User: The target is phosphoglycolate phosphatase from Fibrobacter, and the binder is a nanobody. Where does it sit?

Target sequence: MNSKADIQALVAQKDLFIFDLDGTLFNTLGDLAPAVNFAMRKFGLKEHDNETVRSFIGNGSMNLIRRAVSNALGLGWPKLESMTIGDIDIAQVHQVYSQFYWENCTAHTVPYEGVVEFIERLRSQAKRVAMVTNKPVKPSEIILQKFNLLKHFDAYLCGDTSPERKPSPAGIQAILKQLGTDPKKALMIGDDTPDVMASKNAGIDCVALLEGFGKPENLLPLEPPYTIGHIKDFPY

Starting nanobody: QVQLVETGGGLVQPGGSLRLSCTASGFAFSIFPMTWYRQAPGKQRELVAVIGAAGLFTNYTDSVRGRFTISRDNTKNMVYLQMNSLKPEDTAVYYCNVRSLSSWGQGTQVTVSS

This is the structural model for those sequences.
């Protein structure tokens, strides 16, 4: 993990800070797991424990559902384009999941320690703040609004509003272009492999958070340029 | 080049209604929150309403809450401000703005008088 001094110097060099949402800004597992399991019950599928649901998060809500359905059927890791797994129509499961999640996504979801303070500090220093997440825009705006954070974001792209999902660099590239930010002045902050890969593909620096939803054994082989525990470990 | 063009202002009696429109071009409209501001003669420009990039989050200054509604159409690159129950104190030049790009339109005059 990088030293406090290294991270302080890095932050001072940057003008734009791009965040993921799940496992980075917010611990969303407490609401994602019940929503997945509500959909599992509605389709007669076995439910998953929280750590199993955590392993499905990061590649958008359709892939969350594909993984949940495939695992419930005792099948392997699904192809990302599958619209039917077994005899189960993925779009129907996703619709049931999404309706429940939209109504319940702020019941247990909380920001990680230090997130509010860090974003407010960035804004007080006239730094720009953006979000690129594979999460759909509707729950993303609901969650950010609940904690009065949405007003701090200069621009954001979500799984259903981005040209392509992470690990594609497209969302990061769009943010850089539209805000007129030199890639050398931008920093991606994320907790999972799509974040590290998207930042490398976009040619920007990344701080990988080791205490989010992603597993360090999957993150570290990607050689993220910077690693810390989580947002609270950014120097004040 | 970022351009914002406000229309729909005019003279209206107290209690009346107006709908302001803002046409946006030169940037990826759908990824930015949008804001309406107003400036009365001799006063500082003040926030009126804000809308999130997808159009789901809205917020208002207290003096207009319940009377004004901000909306957007990302397929047309438009932001709207529906103004109901207008009062003389709503008289101002109204501007739409992309705060993060520091871009302002020329504004549209709203005058509320009998």
């Amino acid at each position: 993990m990088n030293s406090k001094a290294d991270i302080q110097a890095l932050v001072a060099q940057k003008d734009l800070f791009i965040f993921d949402l799940d496992g980075t800004l917010f611990n969303t597992l407490g609401d994602l797991a019940p929503a997945v399991n509500f959909a599992m019950r509605k389709f007669g599928l076995k439910e998953h424990d929280n750590e199993t649901v955590r392993s499905f998060i990061g590649n958008g809500s359709m892939n969350l559902i594909r993984r949940a359905v495939s695992n419930a059927l005792g099948l392997g890791w699904p192809k990302l384009e599958s619209m039917t797994i077994g005899d189960i129509d993925i779009a129907q499961v996703h619709q049931v999941y999404s309706q429940f999640y939209w109504e319940n996504c702020t019941a247990h979801t909380v920001p990680y320690e230090g997130v509010v303070e860090f974003i407010e500090r960035l804004r007080s220093q006239a730094k720009r703040v953006a979000m690129v997440t594979n999460k759909p825009v509707k729950p993303s705006e609901i969650i950010l609004q609940k904690f009065n954070l949405l007003k701090h974001f200069d621009a954001y792209l979500c799984g259903d509003t981005s040209p392509e999902r992470k690990p594609s660099p497209a969302g990061i590239q769009a943010i850089l272009k539209q805000l007129g930010t030199d890639p050398k002045k931008a920093l991606m902050i994320g907790d999972d492999t799509p974040d590290v890969m998207a930042s490398k593909n976009a040619g920007i620096d990344c701080v990988a958070l080791l205490e989010g939803f992603g597993k360090p054994e999957n993150l570290l082989p990607l050689e993220p340029p910077y690693t810390i525990g989580h947002i609270k470990d950014f120097p004040y | 080049q970022v351009q914002l063009v406000e229309t729909g202002g005019g003279l209206v009696q107290p209690g009346g209604s107006l709908r302001l429109s803002c046409t946006a071009s030169g940037f990826a409209f759908s990824i930015f929150p949008m804001t309406w501001y107003r400036q009365a003669p001799g006063k500082q420009r003040e926030l009126v309403a804000v809308i999130g990039a997808a159009g789901l989050f809205t917020n208002y200054t207290d003096s207009v809450r319940g009377r004004f509604t901000i909306s957007r159409d990302n397929t047309k690159n438009m932001v709207y401000l529906q103004m109901n129950s207008l009062k003389p104190e709503d008289t101002a030049v109204y501007y739409c703005n992309v705060r993060s790009l520091s871009s302002w339109g020329q504004g549209t005059q709203v005058t509320v008088s009998s």

Model: It is modelled against the target strand carrying A155, Y156 and L157, flanked by helices bearing E141 on one side and Q178 on the other. Every structure and outcome here is computed, and none comes from an experiment. Numbering runs sequentially along each chain, without an antibody scheme.

User: What does I31V do? In CDR1, I31 lies against target A155, L157 and Q178, with a backbone-to-backbone hydrogen bond to Y156.

Model: Predicted affinity decreases sharply, and the variant has no reliable placement. Valine is just one carbon shorter, which suggests that this patch needs isoleucine's full reach.

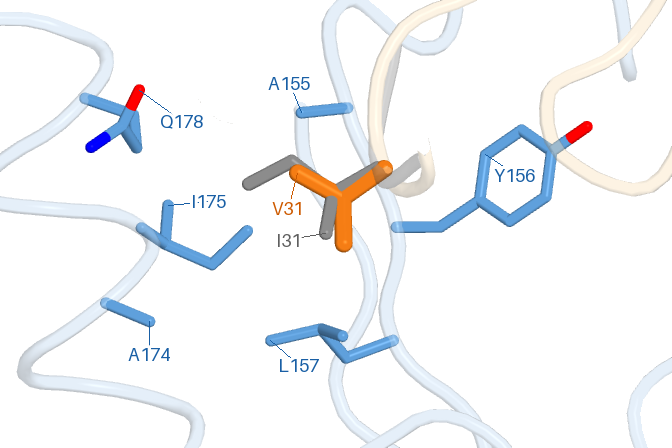
I31V overlaid on the earlier pose, with the old side chain gray, the new one orange, and target residues including A155, L157 and Q178 blue. Only one of the repeated predictions is pictured each time, with dashes for its possible hydrogen bonds; only those that persist from model to model count as bonds in the text.

User: And F27W+A28T+P33K+L56S? In CDR1, F27 grazes target Q178, A28 touches and hydrogen-bonds to it, and P33 rests on target Y156. In CDR2, L56 contacts target K138 and E141.

Model: The combination is predicted to be strongly deleterious. No convincing complex forms, and no single swap can be blamed. The parent sequence, meaning the best so far, remains the starting one.

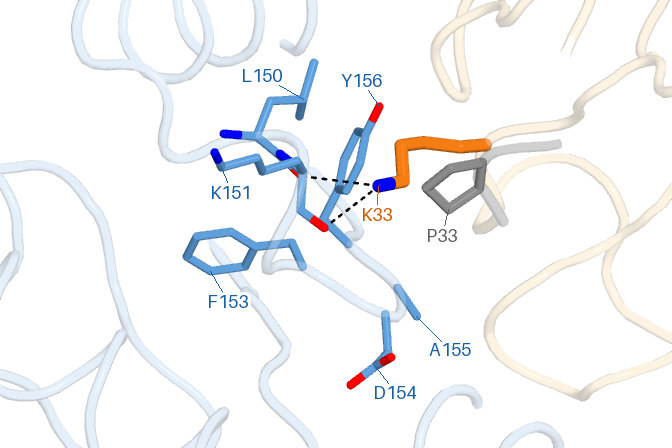
P33K near target L150, F153 and Y156.

User: What about A53V in CDR2? The alanine touches target Y156, and its backbone bonds to target E141 and Y156.

Model: Predicted affinity increases greatly, and A53V enters the parent sequence. Valine keeps both interactions with Y156, though the E141 bond is absent here. Its extra methyl groups probably cover the aromatic ring better.

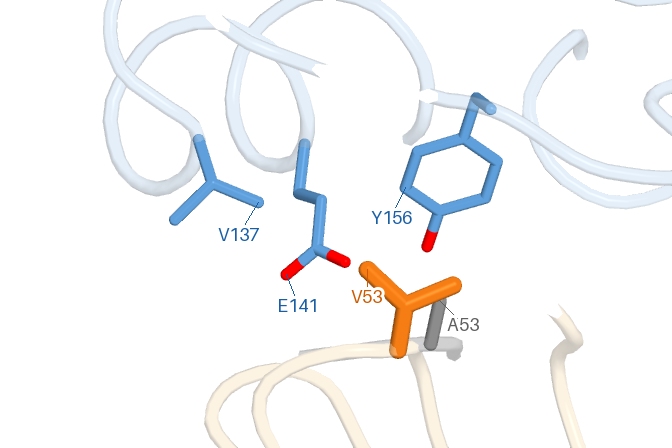
A53V with target V137, E141 and Y156.

User: How does I31G fare, given the isoleucine's contacts with target A155, L157 and Q178?

Model: It is predicted to be highly deleterious, leaving the docking uncertain. Glycine removes the nonpolar side chain and may also loosen the backbone that pairs with the target strand.

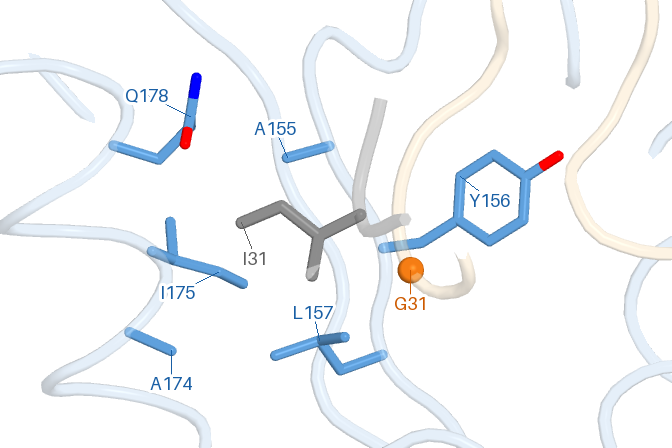
I31G beside target A155, L157 and Q178.

User: And I31K, at that same patch?

Model: Predicted affinity decreases. The nanobody adopts another pose, where K31 hydrogen-bonds to target N201. The original, largely nonpolar patch probably accommodates a charge poorly.

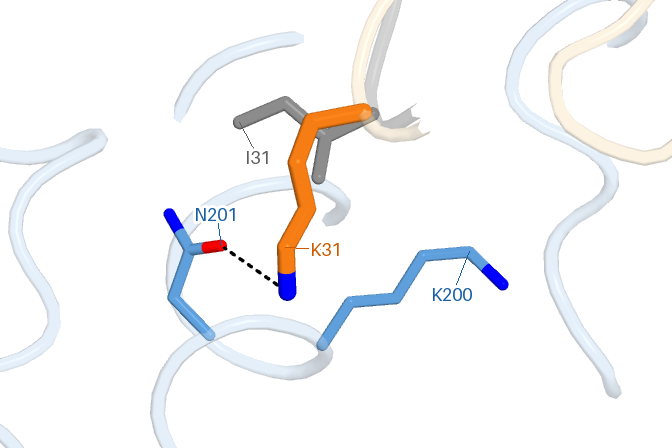
I31K near target K200 and N201, with the old binder overlaid on the new pose.

User: In CDR1, F32 nestles against target A155, Q178 and L179. What happens with F32E?

Model: There is a large decrease in predicted affinity. The pose changes, and E32 finds no consistent partner. Trading an aromatic ring for a carboxylate likely removes a hydrophobic anchor.

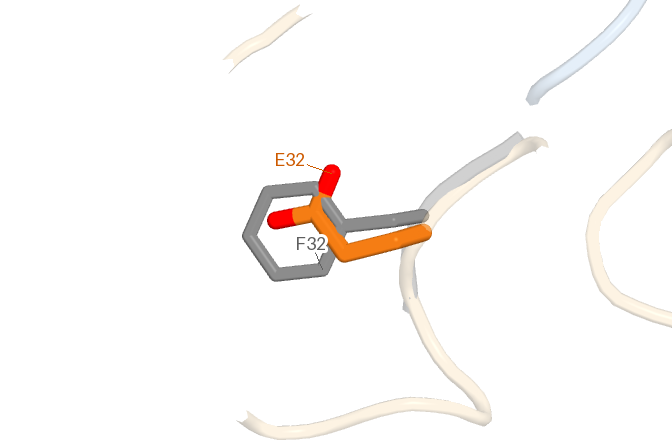
F32E, with the old binder overlaid on the new pose.

User: What of V53S? The valine leans on target Y156 and bonds to it through the backbone.

Model: This swap is predicted to be strongly deleterious, and no dependable pose emerges. Small, polar serine is presumably a poor substitute for valine against the ring.

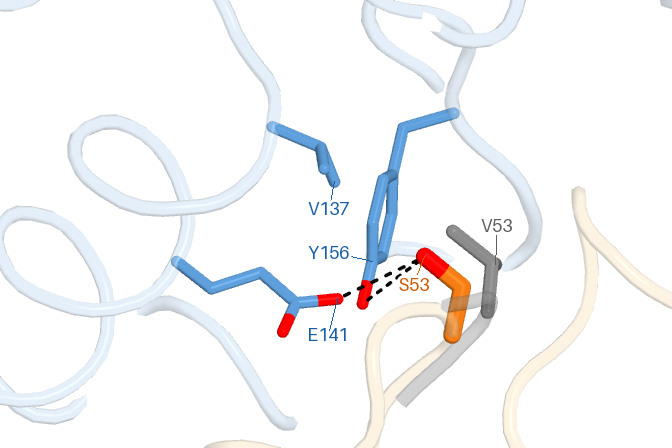
V53S with target V137, E141 and Y156.

User: How about I31L+L56Y+F57H+S100G? I31 sits on the target strand, L56 touches target K138, and CDR2's F57 meets target E141, Q145 and L150. In CDR3, S100 bonds to target R128 and D154.

Model: Predicted affinity decreases steeply, with no trustworthy arrangement of the chains. The other swaps at position 31 make I31L a suspect, but its effect is not isolated.

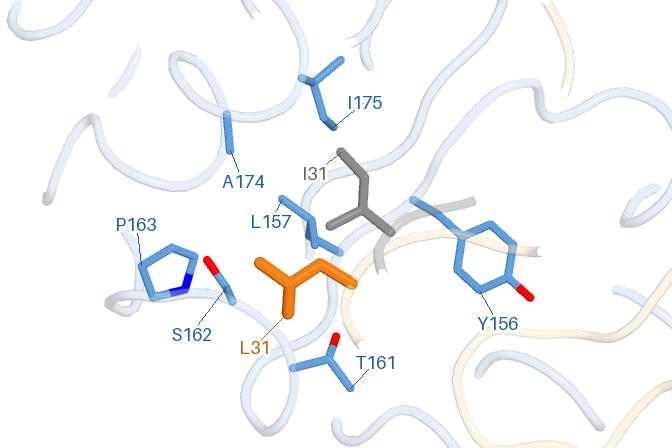
I31L near target Y156, L157 and I175.

User: The binder's P33 touches target Y156. What does P33Q do?

Model: It is predicted to be highly beneficial and joins A53V in the parent sequence. Q33 still touches Y156 and adds hydrogen bonds to the backbone of target L150 and F153. Its amide reaches groups that proline cannot, which likely explains the gain. Elsewhere, binder F57 gains a backbone bond to target E141, while binder R99 loses both a salt bridge to target D154 and a like-charge approach to target R123.

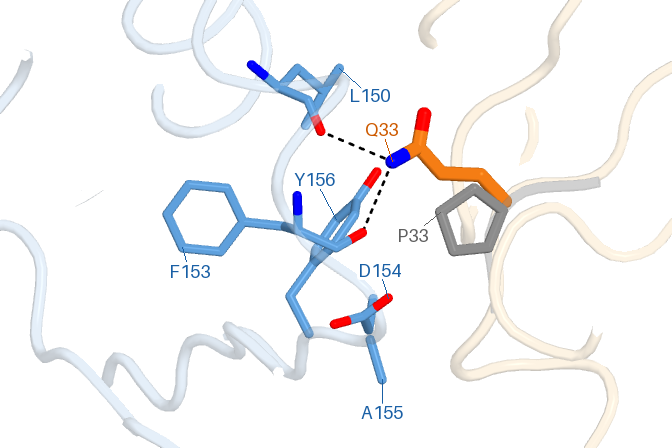
P33Q with target L150, F153 and Y156.

User: And F57H alone? Besides that backbone bond, F57 lies against target E141, Q145 and L150.

Model: Predicted affinity decreases. Histidine keeps those neighbors and bonds to Q145 but loses the backbone bond, while binder S100 adds a bond to target D154. A more polar ring may suit the surface around L150 less well.

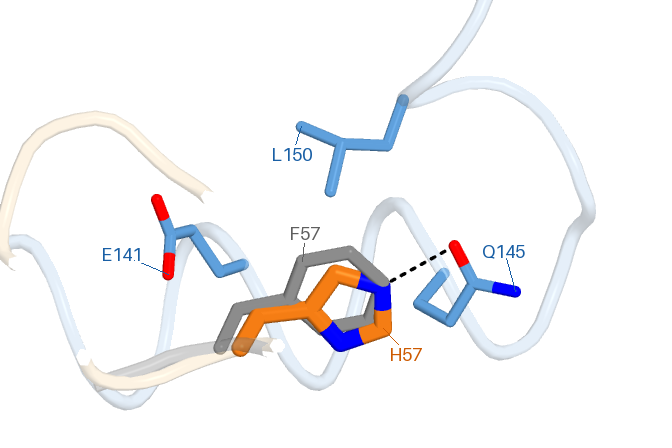
F57H with target E141, Q145 and L150.

User: What if V53A restores the alanine? In the parent sequence, V53 touches target Y156, with backbone bonds to it and to target E141.

Model: The reversal is predicted to be strongly deleterious. Alanine retains those contacts, and binder A54 and S100 even gain hydrogen bonds, so the contacts do not explain the loss. Valine may simply fill the space better.

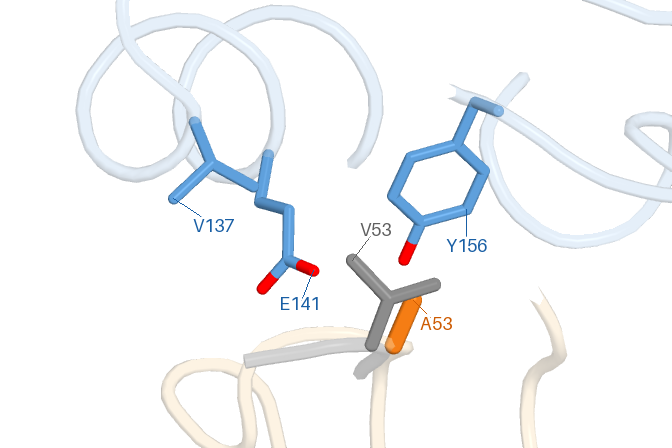
V53A with target V137, E141 and Y156.

User: How does F57R do, replacing the ring that meets target E141, Q145 and L150?

Model: Predicted affinity decreases greatly. Arginine touches target E141, I142 and Q145, but loses L150 and the backbone bond. It forms no salt bridge with E141, so its charge seems to bring no compensation.

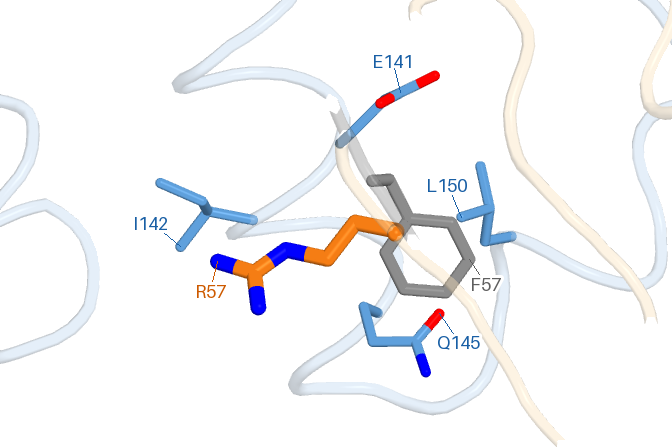
F57R among target E141, I142, Q145 and L150.

User: And F32W, where phenylalanine contacts target A155, Q178 and L179?

Model: This variant is predicted to be highly deleterious and cannot be placed with confidence. Tryptophan is probably too bulky. Together with F32E, that suggests both size and nonpolar character matter here.

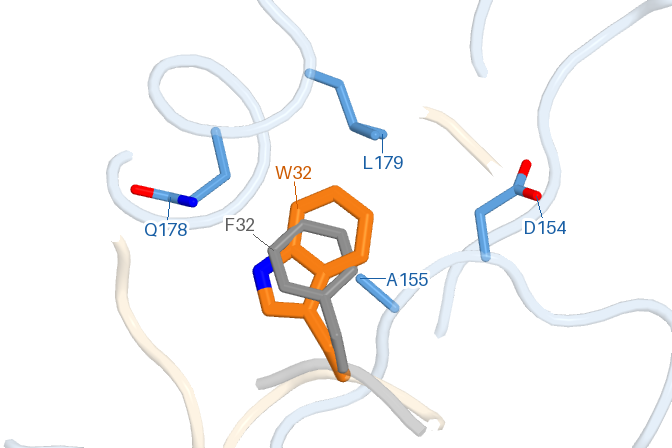
F32W near target A155, Q178 and L179.

User: In CDR2, G52 only brushes target E141 and Y156. What about G52S?

Model: Predicted affinity increases, so the parent sequence takes on G52S. Serine hydrogen-bonds to E141, plausibly giving the carboxylate a well-placed donor. Binder A54 gains a backbone bond to E141 as F57 loses its own, and binder L56 and F57 now reach target I142.

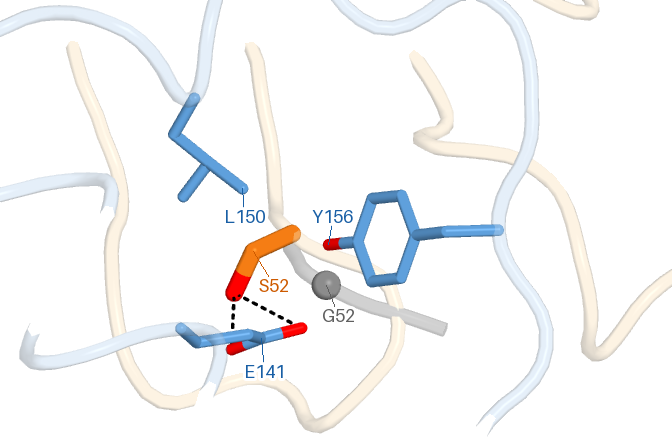
G52S with target E141, L150 and Y156.

User: Nearby, A54 touches target V137 and makes that backbone bond to E141. What does A54S do?

Model: It is predicted to be neutral and is not carried forward. Serine keeps both contacts and adds another hydrogen bond to E141, which perhaps only repays the cost of shedding water.

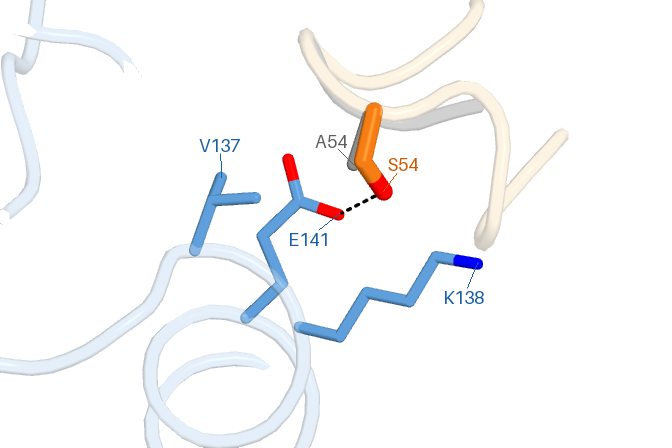
A54S with target V137, K138 and E141.

User: What about A28L+A54S+L56I+F57I? A28 contacts target Q178, A54 target V137 and E141, L56 target K138 and I142, and F57 target E141, I142, Q145 and L150.

Model: The set is predicted to be beneficial and becomes the parent sequence. L28 and I56 keep their predecessors' partners, S54 adds target K138 and a bond to E141, and I57 gives up I142. Binder Q33 and S52 also settle against target L150 and E141, respectively. The aliphatic side chains may fit the helices better, but no swap can take individual credit, and A54S alone is neutral.

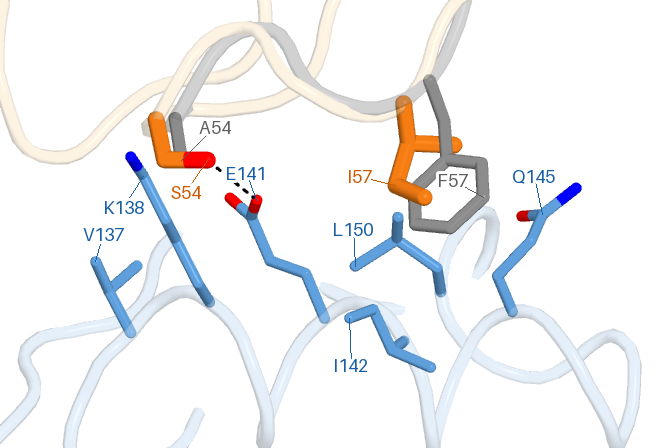
F57I and A54S with target V137, K138, E141, Q145 and L150.

User: In CDR3, L101 skims target Q178 and L179. How does L101F fare?

Model: Predicted affinity is about unchanged, and the parent sequence keeps leucine. F101 makes no lasting contact, and binder S100 loses its hydrogen bonds to target R128 and D154. This edge of the interface may therefore contribute little.

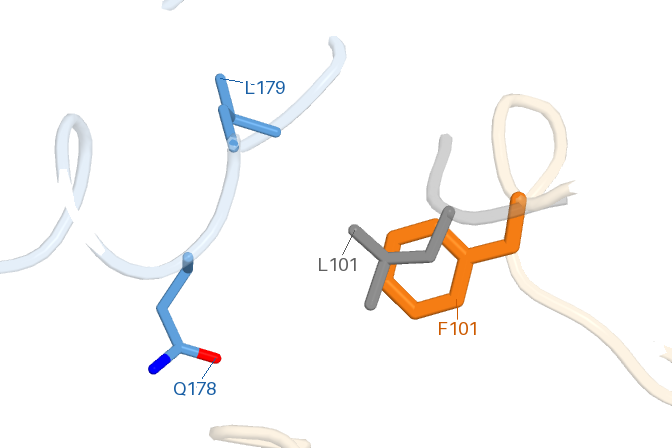
L101F near target Q178 and L179.

User: Which design is best overall?

Model: It is A28L+P33Q+G52S+A53V+A54S+L56I+F57I, with a confidently modelled interface and a large increase in predicted affinity over the start.

Final nanobody: QVQLVETGGGLVQPGGSLRLSCTASGFLFSIFQMTWYRQAPGKQRELVAVISVSGIITNYTDSVRGRFTISRDNTKNMVYLQMNSLKPEDTAVYYCNVRSLSSWGQGTQVTVSS

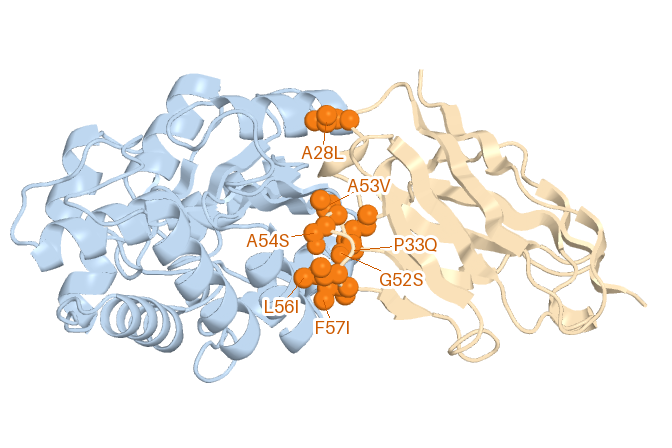
The final complex, with the target pale blue, the binder pale orange and side chains that differ from the start as orange spheres.

User: So what does this target want from a binder?

Model: The predictions favor an interface carried by CDR1 and CDR2. Binder I31 and F32 supply closely fitted nonpolar side chains between the target strand and the Q178 helix, and binder V53 covers target Y156. Polar groups are favored where they reach a specific partner: Q33 for the target backbone at L150 and F153, and S52 for target E141. Position 57 appears to prefer a hydrophobic residue near target L150, while binder L28, S54, I56 and I57 are supported as a group.

The predictions argue against resizing binder residues 31 or 32, placing charges at 31, 32 or 57, using histidine at 57, or shrinking 53. An extra hydrogen bond alone does not guarantee higher predicted affinity.